# Side-chain swaps in a nanobody against a Streptomyces SsgA family regulator

The target is an SsgA family sporulation/cell division regulator from Streptomyces: MSVVEQYTRAHIVTDAEDDPDAVRVVLRYDPDADPLSVQVGLPGPAEWTFSRSLLEDGLRAPAESGDVRVWPCGRVQAVLEFHSPEGVDVVQFDVKSLTRFLLRTYTAEPVRN

The starting binder is a 123-residue nanobody: QVQLVESGGGLVQPGGSLRLSCAASGFIFRNGIMTWVRQAPGKGPEWIATIYIDGFTRYDDSTKGRFTISRDNAKNTLYLQMTSLKPEDTALYYCAKEKPRRFGSSGGGLDYRGPGTQVTVSS

Structure prediction before any mutation:
Amino acid sequence: MSVVEQYTRAHIVTDAEDDPDAVRVVLRYDPDADPLSVQVGLPGPAEWTFSRSLLEDGLRAPAESGDVRVWPCGRVQAVLEFHSPEGVDVVQFDVKSLTRFLLRTYTAEPVRN
Amino acid sequence: QVQLVESGGGLVQPGGSLRLSCAASGFIFRNGIMTWVRQAPGKGPEWIATIYIDGFTRYDDSTKGRFTISRDNAKNTLYLQMTSLKPEDTALYYCAKEKPRRFGSSGGGLDYRGPGTQVTVSS
Repeated sequence: MSVVEQYTRAHIVTDAEDDPDAVRVVLRYDPDADPLSVQVGLPGPAEWTFSRSLLEDGLRAPAESGDVRVWPCGRVQAVLEFHSPEGVDVVQFDVKSLTRFLLRTYTAEPVRN
Repeated sequence: QVQLVESGGGLVQPGGSLRLSCAASGFIFRNGIMTWVRQAPGKGPEWIATIYIDGFTRYDDSTKGRFTISRDNAKNTLYLQMTSLKPEDTALYYCAKEKPRRFGSSGGGLDYRGPGTQVTVSS
């Protein structure tokens, strides 16, 4: 069992001036629970689960599945959107942080038979 | 203070075209998720289209292909280009912005809307 947890800094994208924008986010991958999915833990009770392939695809071009959208923002950043009936959380990450997490998830996969 | 002011409505014959504008102020427009909604007399509000921060768009099926949502972040303006207008498009059209969510907050949904601009499609 090789659960991957990565704590990284991210920034809330808001339309209001003066809002604090820096947050600490946990990226999680549990291959025993679901080897095809990743989790993003935002401050508060919200944890989002979506496919690892969505994250990979979204680093190259805008992609979406269900309530999650991922899109590149320039060459070095990417945006994750988490949609709910109560609104949308828009969070900006460094691509390097997301790429490192993805590499760690592939290193953590169980050996196949 | 958030303000949204629509313009460009009017009376048009079936098959005609109109371009609606929504002038926005009081928030960081380029970071706003913006929506057009219409409401005909005696009916509930009807979602038309949404444009996201990266320019991605979604449309209701009834207007897809005839209506185009766009934004000009330099002018803080949202647009709705309408073509092939039909009598059933007659309604009050208003723009809205989605309320930004703070983590764990229940205060989402459409945050502000303008007073609207009337579009009337009649022979």

The site combines acidic loops with strands bearing the target's R69, W71 and V88. Initially, the binder's CDR1 loop lies against target D15, CDR2 covers R69 and W71, and CDR3 reaches I12, P43 and D89. Numbering is sequential along each chain, without an antibody scheme.

All structures here are modelled, so read every effect on binding as a prediction. Each round alters the template, meaning the best design so far.

Round 1. If G109H is introduced, the predicted verdict is essentially no change. This CDR3 glycine only grazes target E86 and G87. Histidine settles against E86 with no evident benefit, and the template keeps glycine.

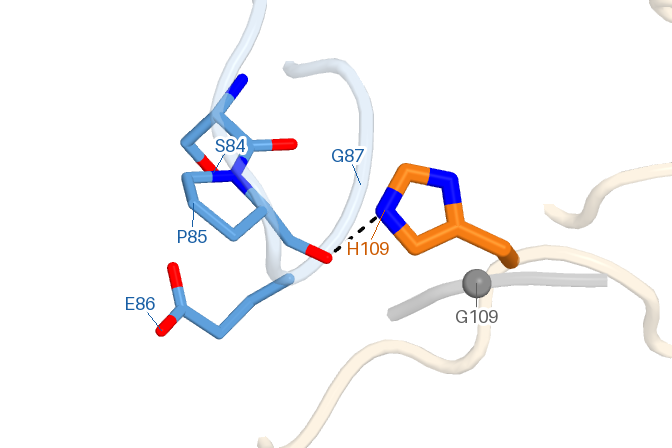
G109H near target E86 and G87, with the old residue gray, the new one orange and the target's residues blue. Each close-up shows one of several predicted models, with close polar atoms joined by dashes; a bond that most other predictions lack is treated as absent in the text.

Round 2. With N31D and G107K under evaluation, the result is a far looser predicted binder. In CDR1, N31 touches target V13 and D15 and hydrogen-bonds to the T14 backbone; binder G107 has no lasting contact. The variant cannot be placed reliably. Repulsion from target D15 is plausible, though either swap could be responsible.

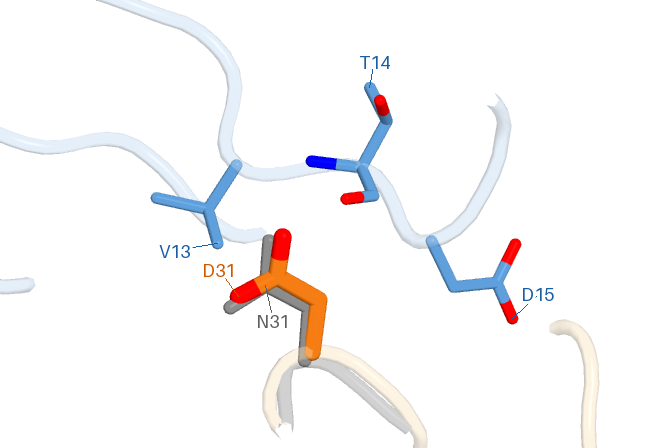
N31D laid onto the earlier pose, beside target V13, T14 and D15.

Round 3. Grafting D54R and F56H onto the template greatly loosens its predicted grip. In CDR2, D54 forms a salt bridge with target R69, while F56 rests against E64 and R69. No dependable pose emerges, perhaps because an attractive charge pair becomes two facing arginines.

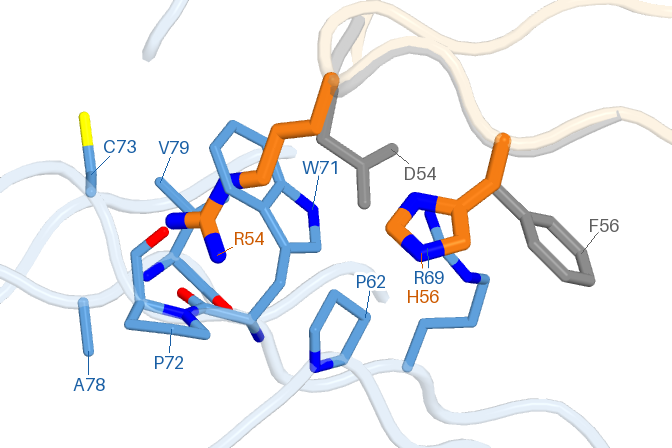
D54R and F56H laid onto the earlier pose, near target R69 and W71.

Round 4. The R102F and G107N variant should bind much more tightly than the template. Position 102 trades a hydrogen bond to the target's P20 backbone for packing against P43 and G44, a surface that plausibly suits a flat ring. Binder K99 gains a backbone hydrogen bond with target V88, although binder R101 loses its bond to S84. The new N107 finds no steady partner, making phenylalanine the likelier contributor. Both swaps are carried forward.

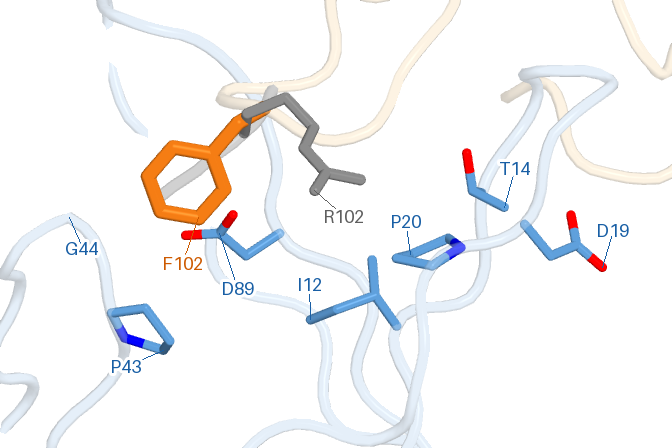
R102F among target P20, P43 and G44.

Round 5. Following R58K and F102P, predicted binding is sharply reduced. CDR2 position 58 loses its salt bridge with target E64, and proline gives up the P43 and G44 packing. The backbone bond from binder K99 to target V88 also disappears, suggesting that proline reshapes CDR3.

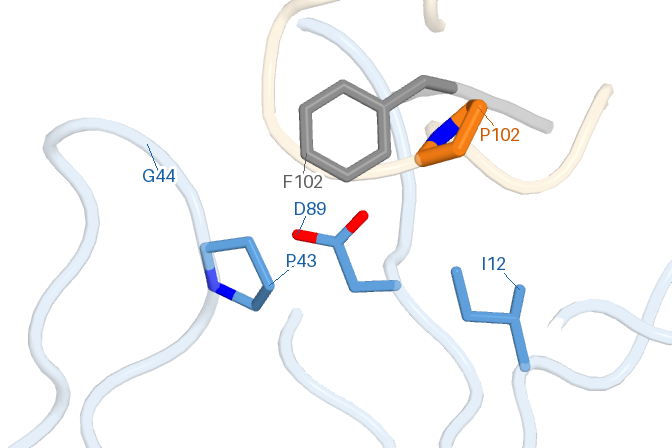
F102P near target P43, G44 and D89.

Round 6. If D54W is introduced, the expected verdict is severe impairment. Aspartate pairs with target R69 and touches W71, whereas the variant has no trustworthy placement. Lost charge and added bulk could both contribute.

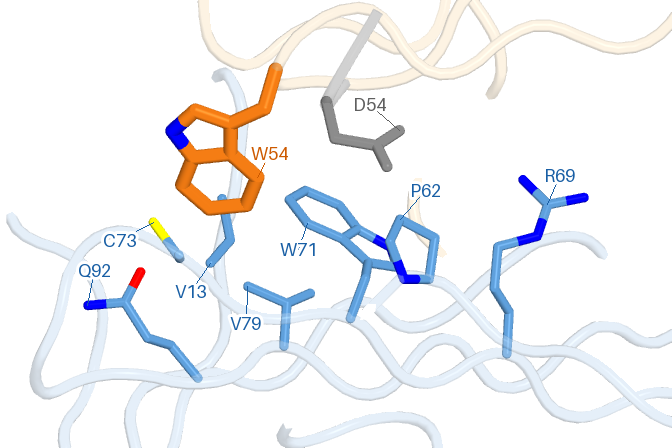
D54W near target R69 and W71.

Round 7. Next under evaluation are I53Y and F102M, which give a far looser predicted binder. Binder I53 sits against target W71 and V90, and binder F102 against P43 and G44. The new contacts are uncertain; tyrosine may crowd the first patch while methionine covers the second poorly.

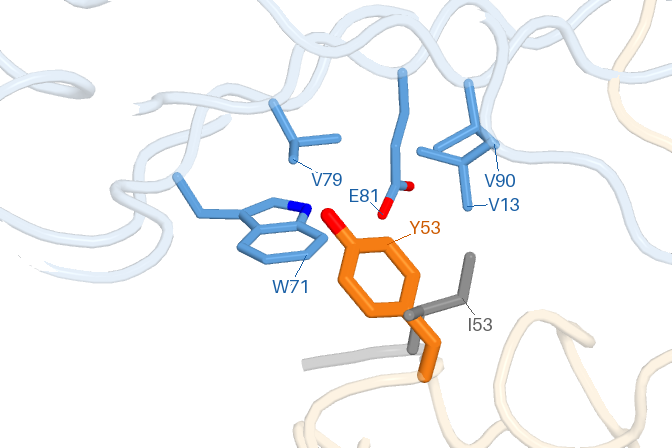
I53Y laid onto the earlier pose, near target W71 and V90.

Round 8. Grafting on F102H and F103M greatly loosens the modelled grip. The first ring covers target P43 and G44, the second I12 and P20. Poorer nonpolar packing is a reasonable guess, but there is no reliable pose to check it against.

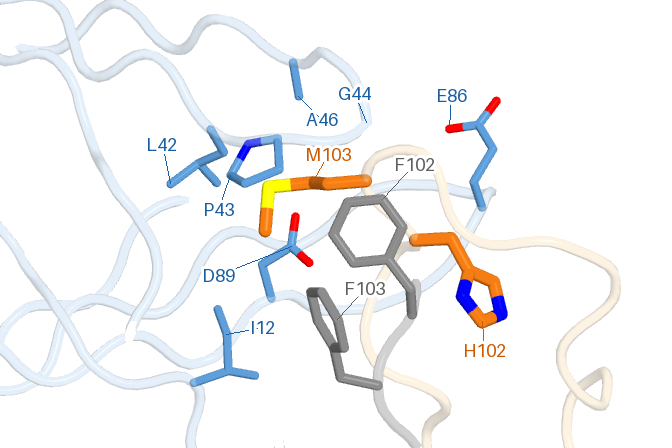
F102H and F103M laid onto the earlier pose, near target I12, P43 and G44.

Round 9. The Y52M and K97Y variant is expected to bind far less tightly. It removes both a CDR2 ring touching target R69 and H83 and a CDR3 salt bridge to target D15. Its placement is unresolved, and either loss might explain the result.

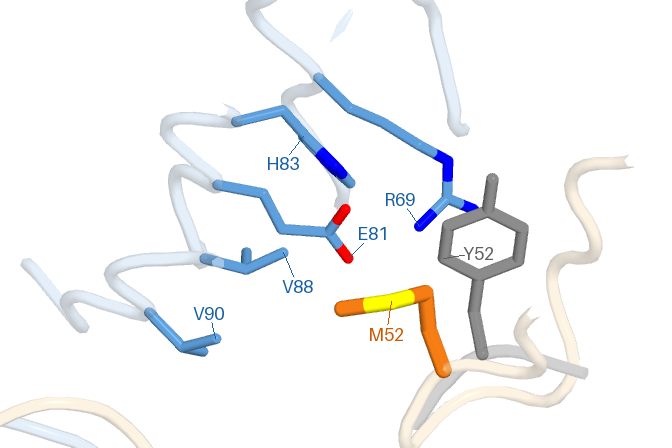
Y52M near target R69 and H83.

Round 10. Following F27K, computed binding falls steeply. This CDR1 phenylalanine lies against target D15, and lysine yields no convincing pose despite the nearby acids. The ring's packing, or its support of the loop, probably matters more than complementary charge.

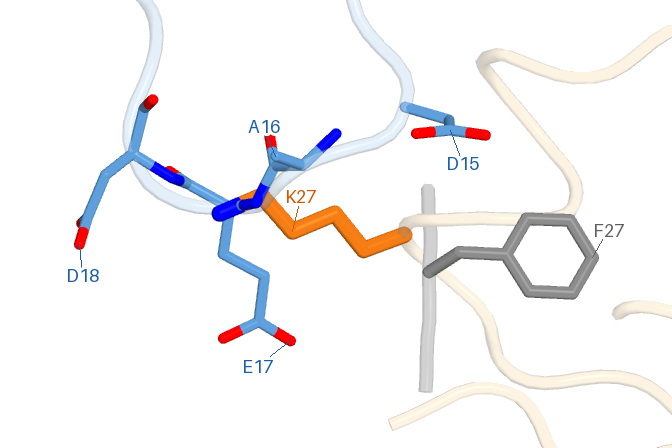
F27K laid onto the earlier pose, beside target D15 through D18.

Round 11. If E98K is introduced, the predicted verdict is improvement. This CDR3 position loses its hydrogen bond to target H83, and lysine has no steady partner. However, neighbouring K99 now meets target E86 and G87 and hydrogen-bonds to the P85 backbone. Reversing the charge may ease the approach to this acidic surface. E98K joins the template.

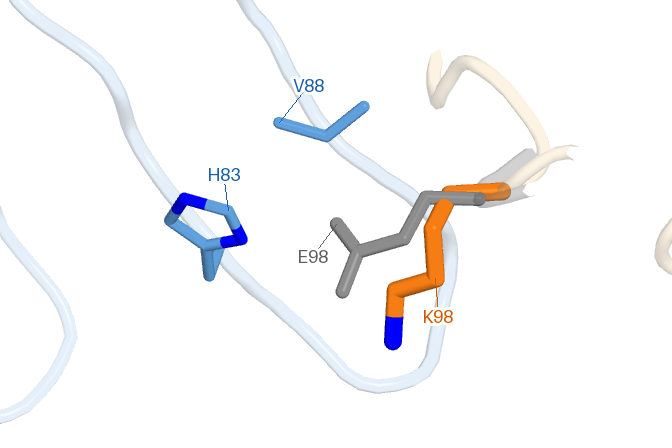
E98K near target H83 and V88.

Round 12. The swaps being evaluated are F102N and F103Y, and the result is a looser predicted binder. Asparagine leaves target P43 and G44 and only brushes E86. Tyrosine touches target I12, P43 and G44 but gives up D19, P20 and V23. Greater polarity may suit this patch less well.

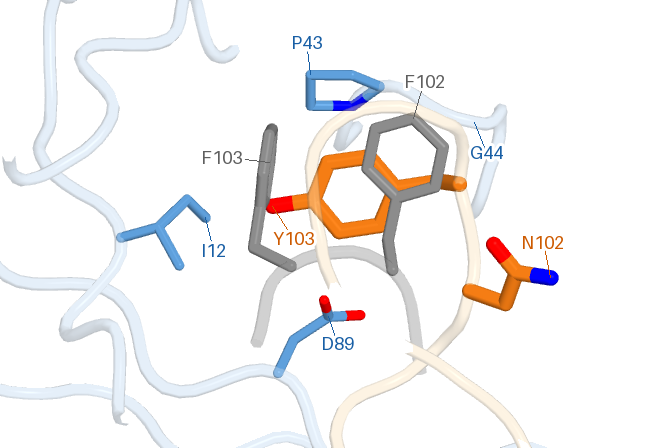
F102N and F103Y near target I12, P43 and G44, with the old binder laid onto the new pose.

Round 13. Grafting R58K alone onto the template leaves its predicted grip about the same. Lysine preserves the salt bridge with target E64. This points to proline as the likelier problem in round 5, although the template has since changed. Arginine stays.

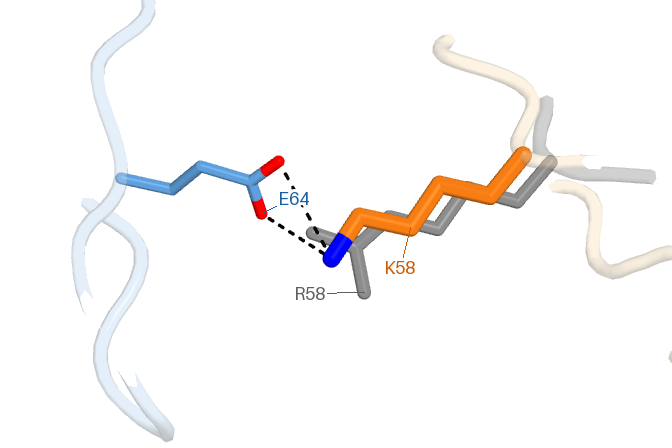
R58K beside target E64.

Round 14. The I53V variant should, by prediction, bind far less tightly. Valine still touches target W71 but no longer reaches V90. Together with round 7, this suggests a closely fitted space where even one carbon matters.

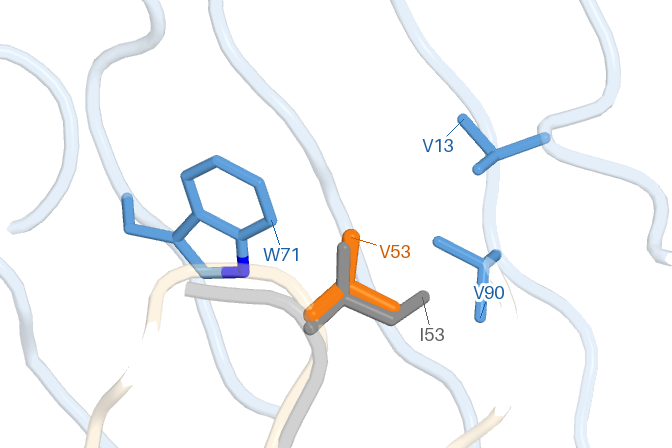
I53V near target W71 and V90.

Round 15. Following F56Y and F102R, modelled binding is reduced. Tyrosine maintains the contact with target R69, while arginine exchanges P43 and G44 packing for a salt bridge with D19. That bridge seems a poor substitute for the ring, though tyrosine may share the blame.

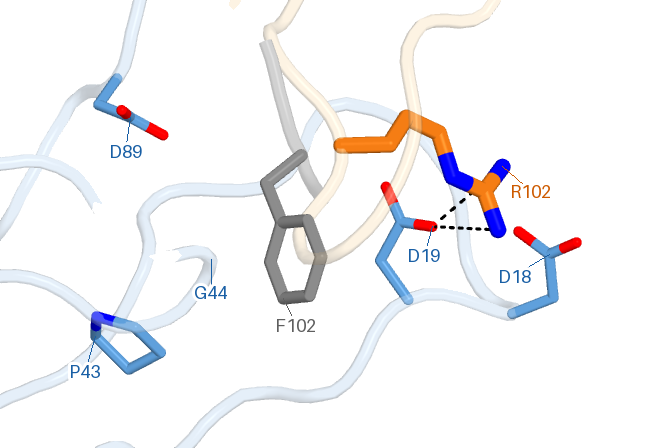
F102R near target D19, P43 and G44.

Round 16. If F102Y is introduced, the computed verdict is impairment. The ring moves from target P43 and G44 to I12 and T14, and its backbone hydrogen-bonds to D89. Binder F103 and G104 lose contact with target D19. One added hydroxyl apparently rearranges the loop.

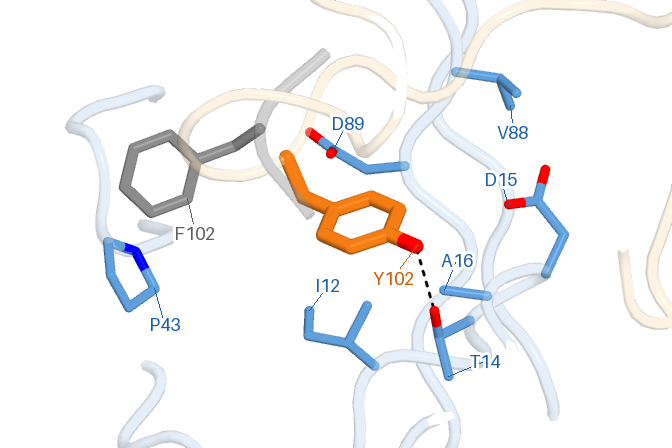
F102Y among target I12, T14, P43 and D89.

Round 17. Evaluating R101W with F102D gives a far looser predicted binder. Binder R101 makes a salt bridge with target D89 and hydrogen-bonds to the P43 and V88 backbones. The variant has no credible pose, plausibly because it removes that anchor and replaces the adjacent ring with an acid near an acidic surface.

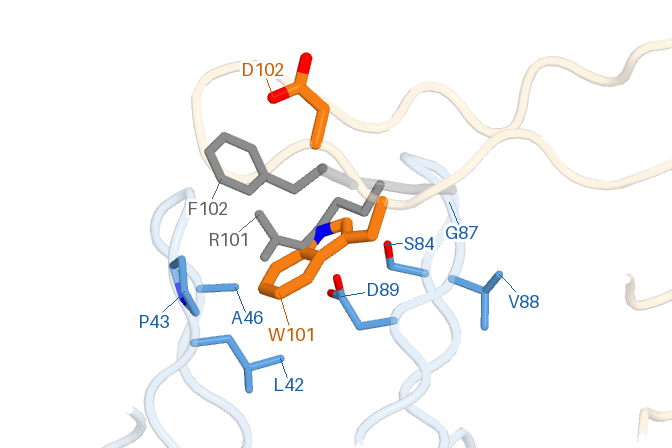
R101W and F102D laid onto the earlier pose, near target P43, V88 and D89.

Round 18. Grafting P100F and F103L onto the template improves its predicted grip. Proline only skims target E86 through V88, whereas phenylalanine presses against T14, D15, V88 and V90. Position 103 gives up its broad packing and makes a backbone hydrogen bond to target T14, while binder R30 gains a salt bridge with D18. The new ring may fill unused space, but neither swap is tested alone. Both are kept.

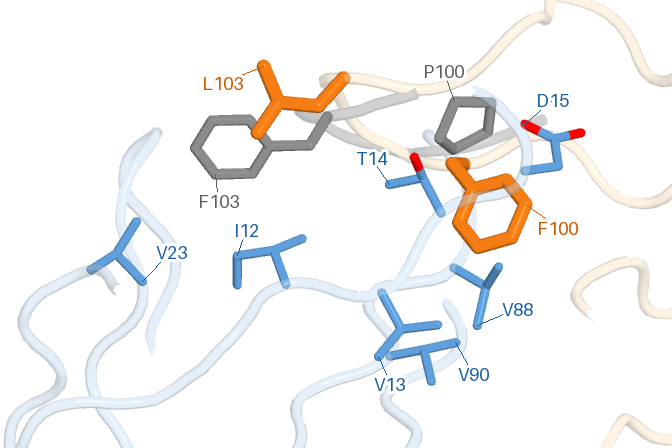
P100F and F103L among target T14, D15, V88 and V90.

Round 19. The D54M variant is predicted to bind much less tightly. Methionine retains contact with target W71 but cannot form the R69 salt bridge. Every replacement tried here removes the negative charge and fares badly, suggesting that the bridge outweighs any repulsion from nearby target E81.

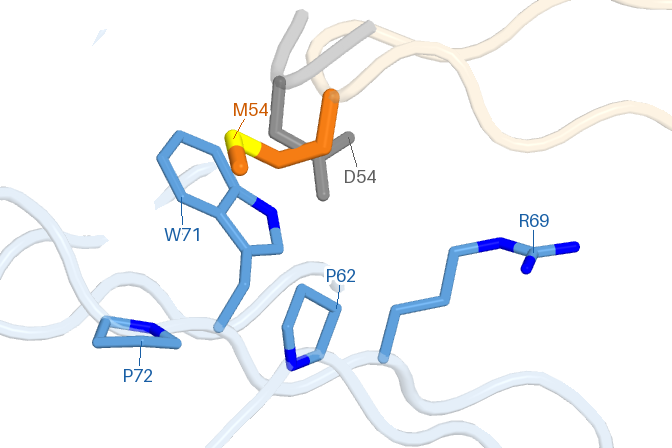
D54M near target R69 and W71.

The best design comes from round 18 and carries E98K, P100F, R102F, F103L and G107N. It has a confidently modelled interface and is predicted to bind far better than the start.

Its sequence is: QVQLVESGGGLVQPGGSLRLSCAASGFIFRNGIMTWVRQAPGKGPEWIATIYIDGFTRYDDSTKGRFTISRDNAKNTLYLQMTSLKPEDTALYYCAKKKFRFLGSSNGGLDYRGPGTQVTVSS

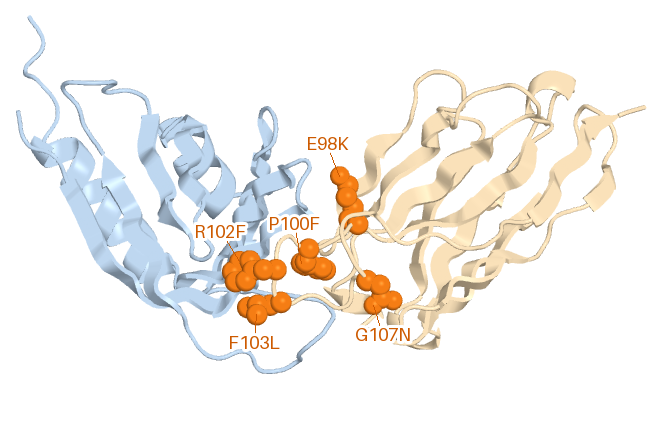
The final complex, with the target pale blue, the binder pale orange and side chains that differ from the start as orange spheres.

The predictions favor a closely fitted CDR2: aspartate at 54 for target R69, and isoleucine at 53 spanning target W71 and V90. The flanking binder rings Y52 and F56 also stay, though neither is tested alone. Around target D15, the favored binder keeps F27, N31 and the positive K97.

In CDR3, they favor phenylalanine at 102 against target P43, arginine at 101 for target D89, lysine over glutamate at 98, and phenylalanine at 100 paired with leucine at 103. They argue against removing the charge at 54, shortening the side chain at 53, or replacing the ring at 102, even with tyrosine. Although the site is acidic, they also discourage trading a packed ring, such as the binder's F27, for a positive charge.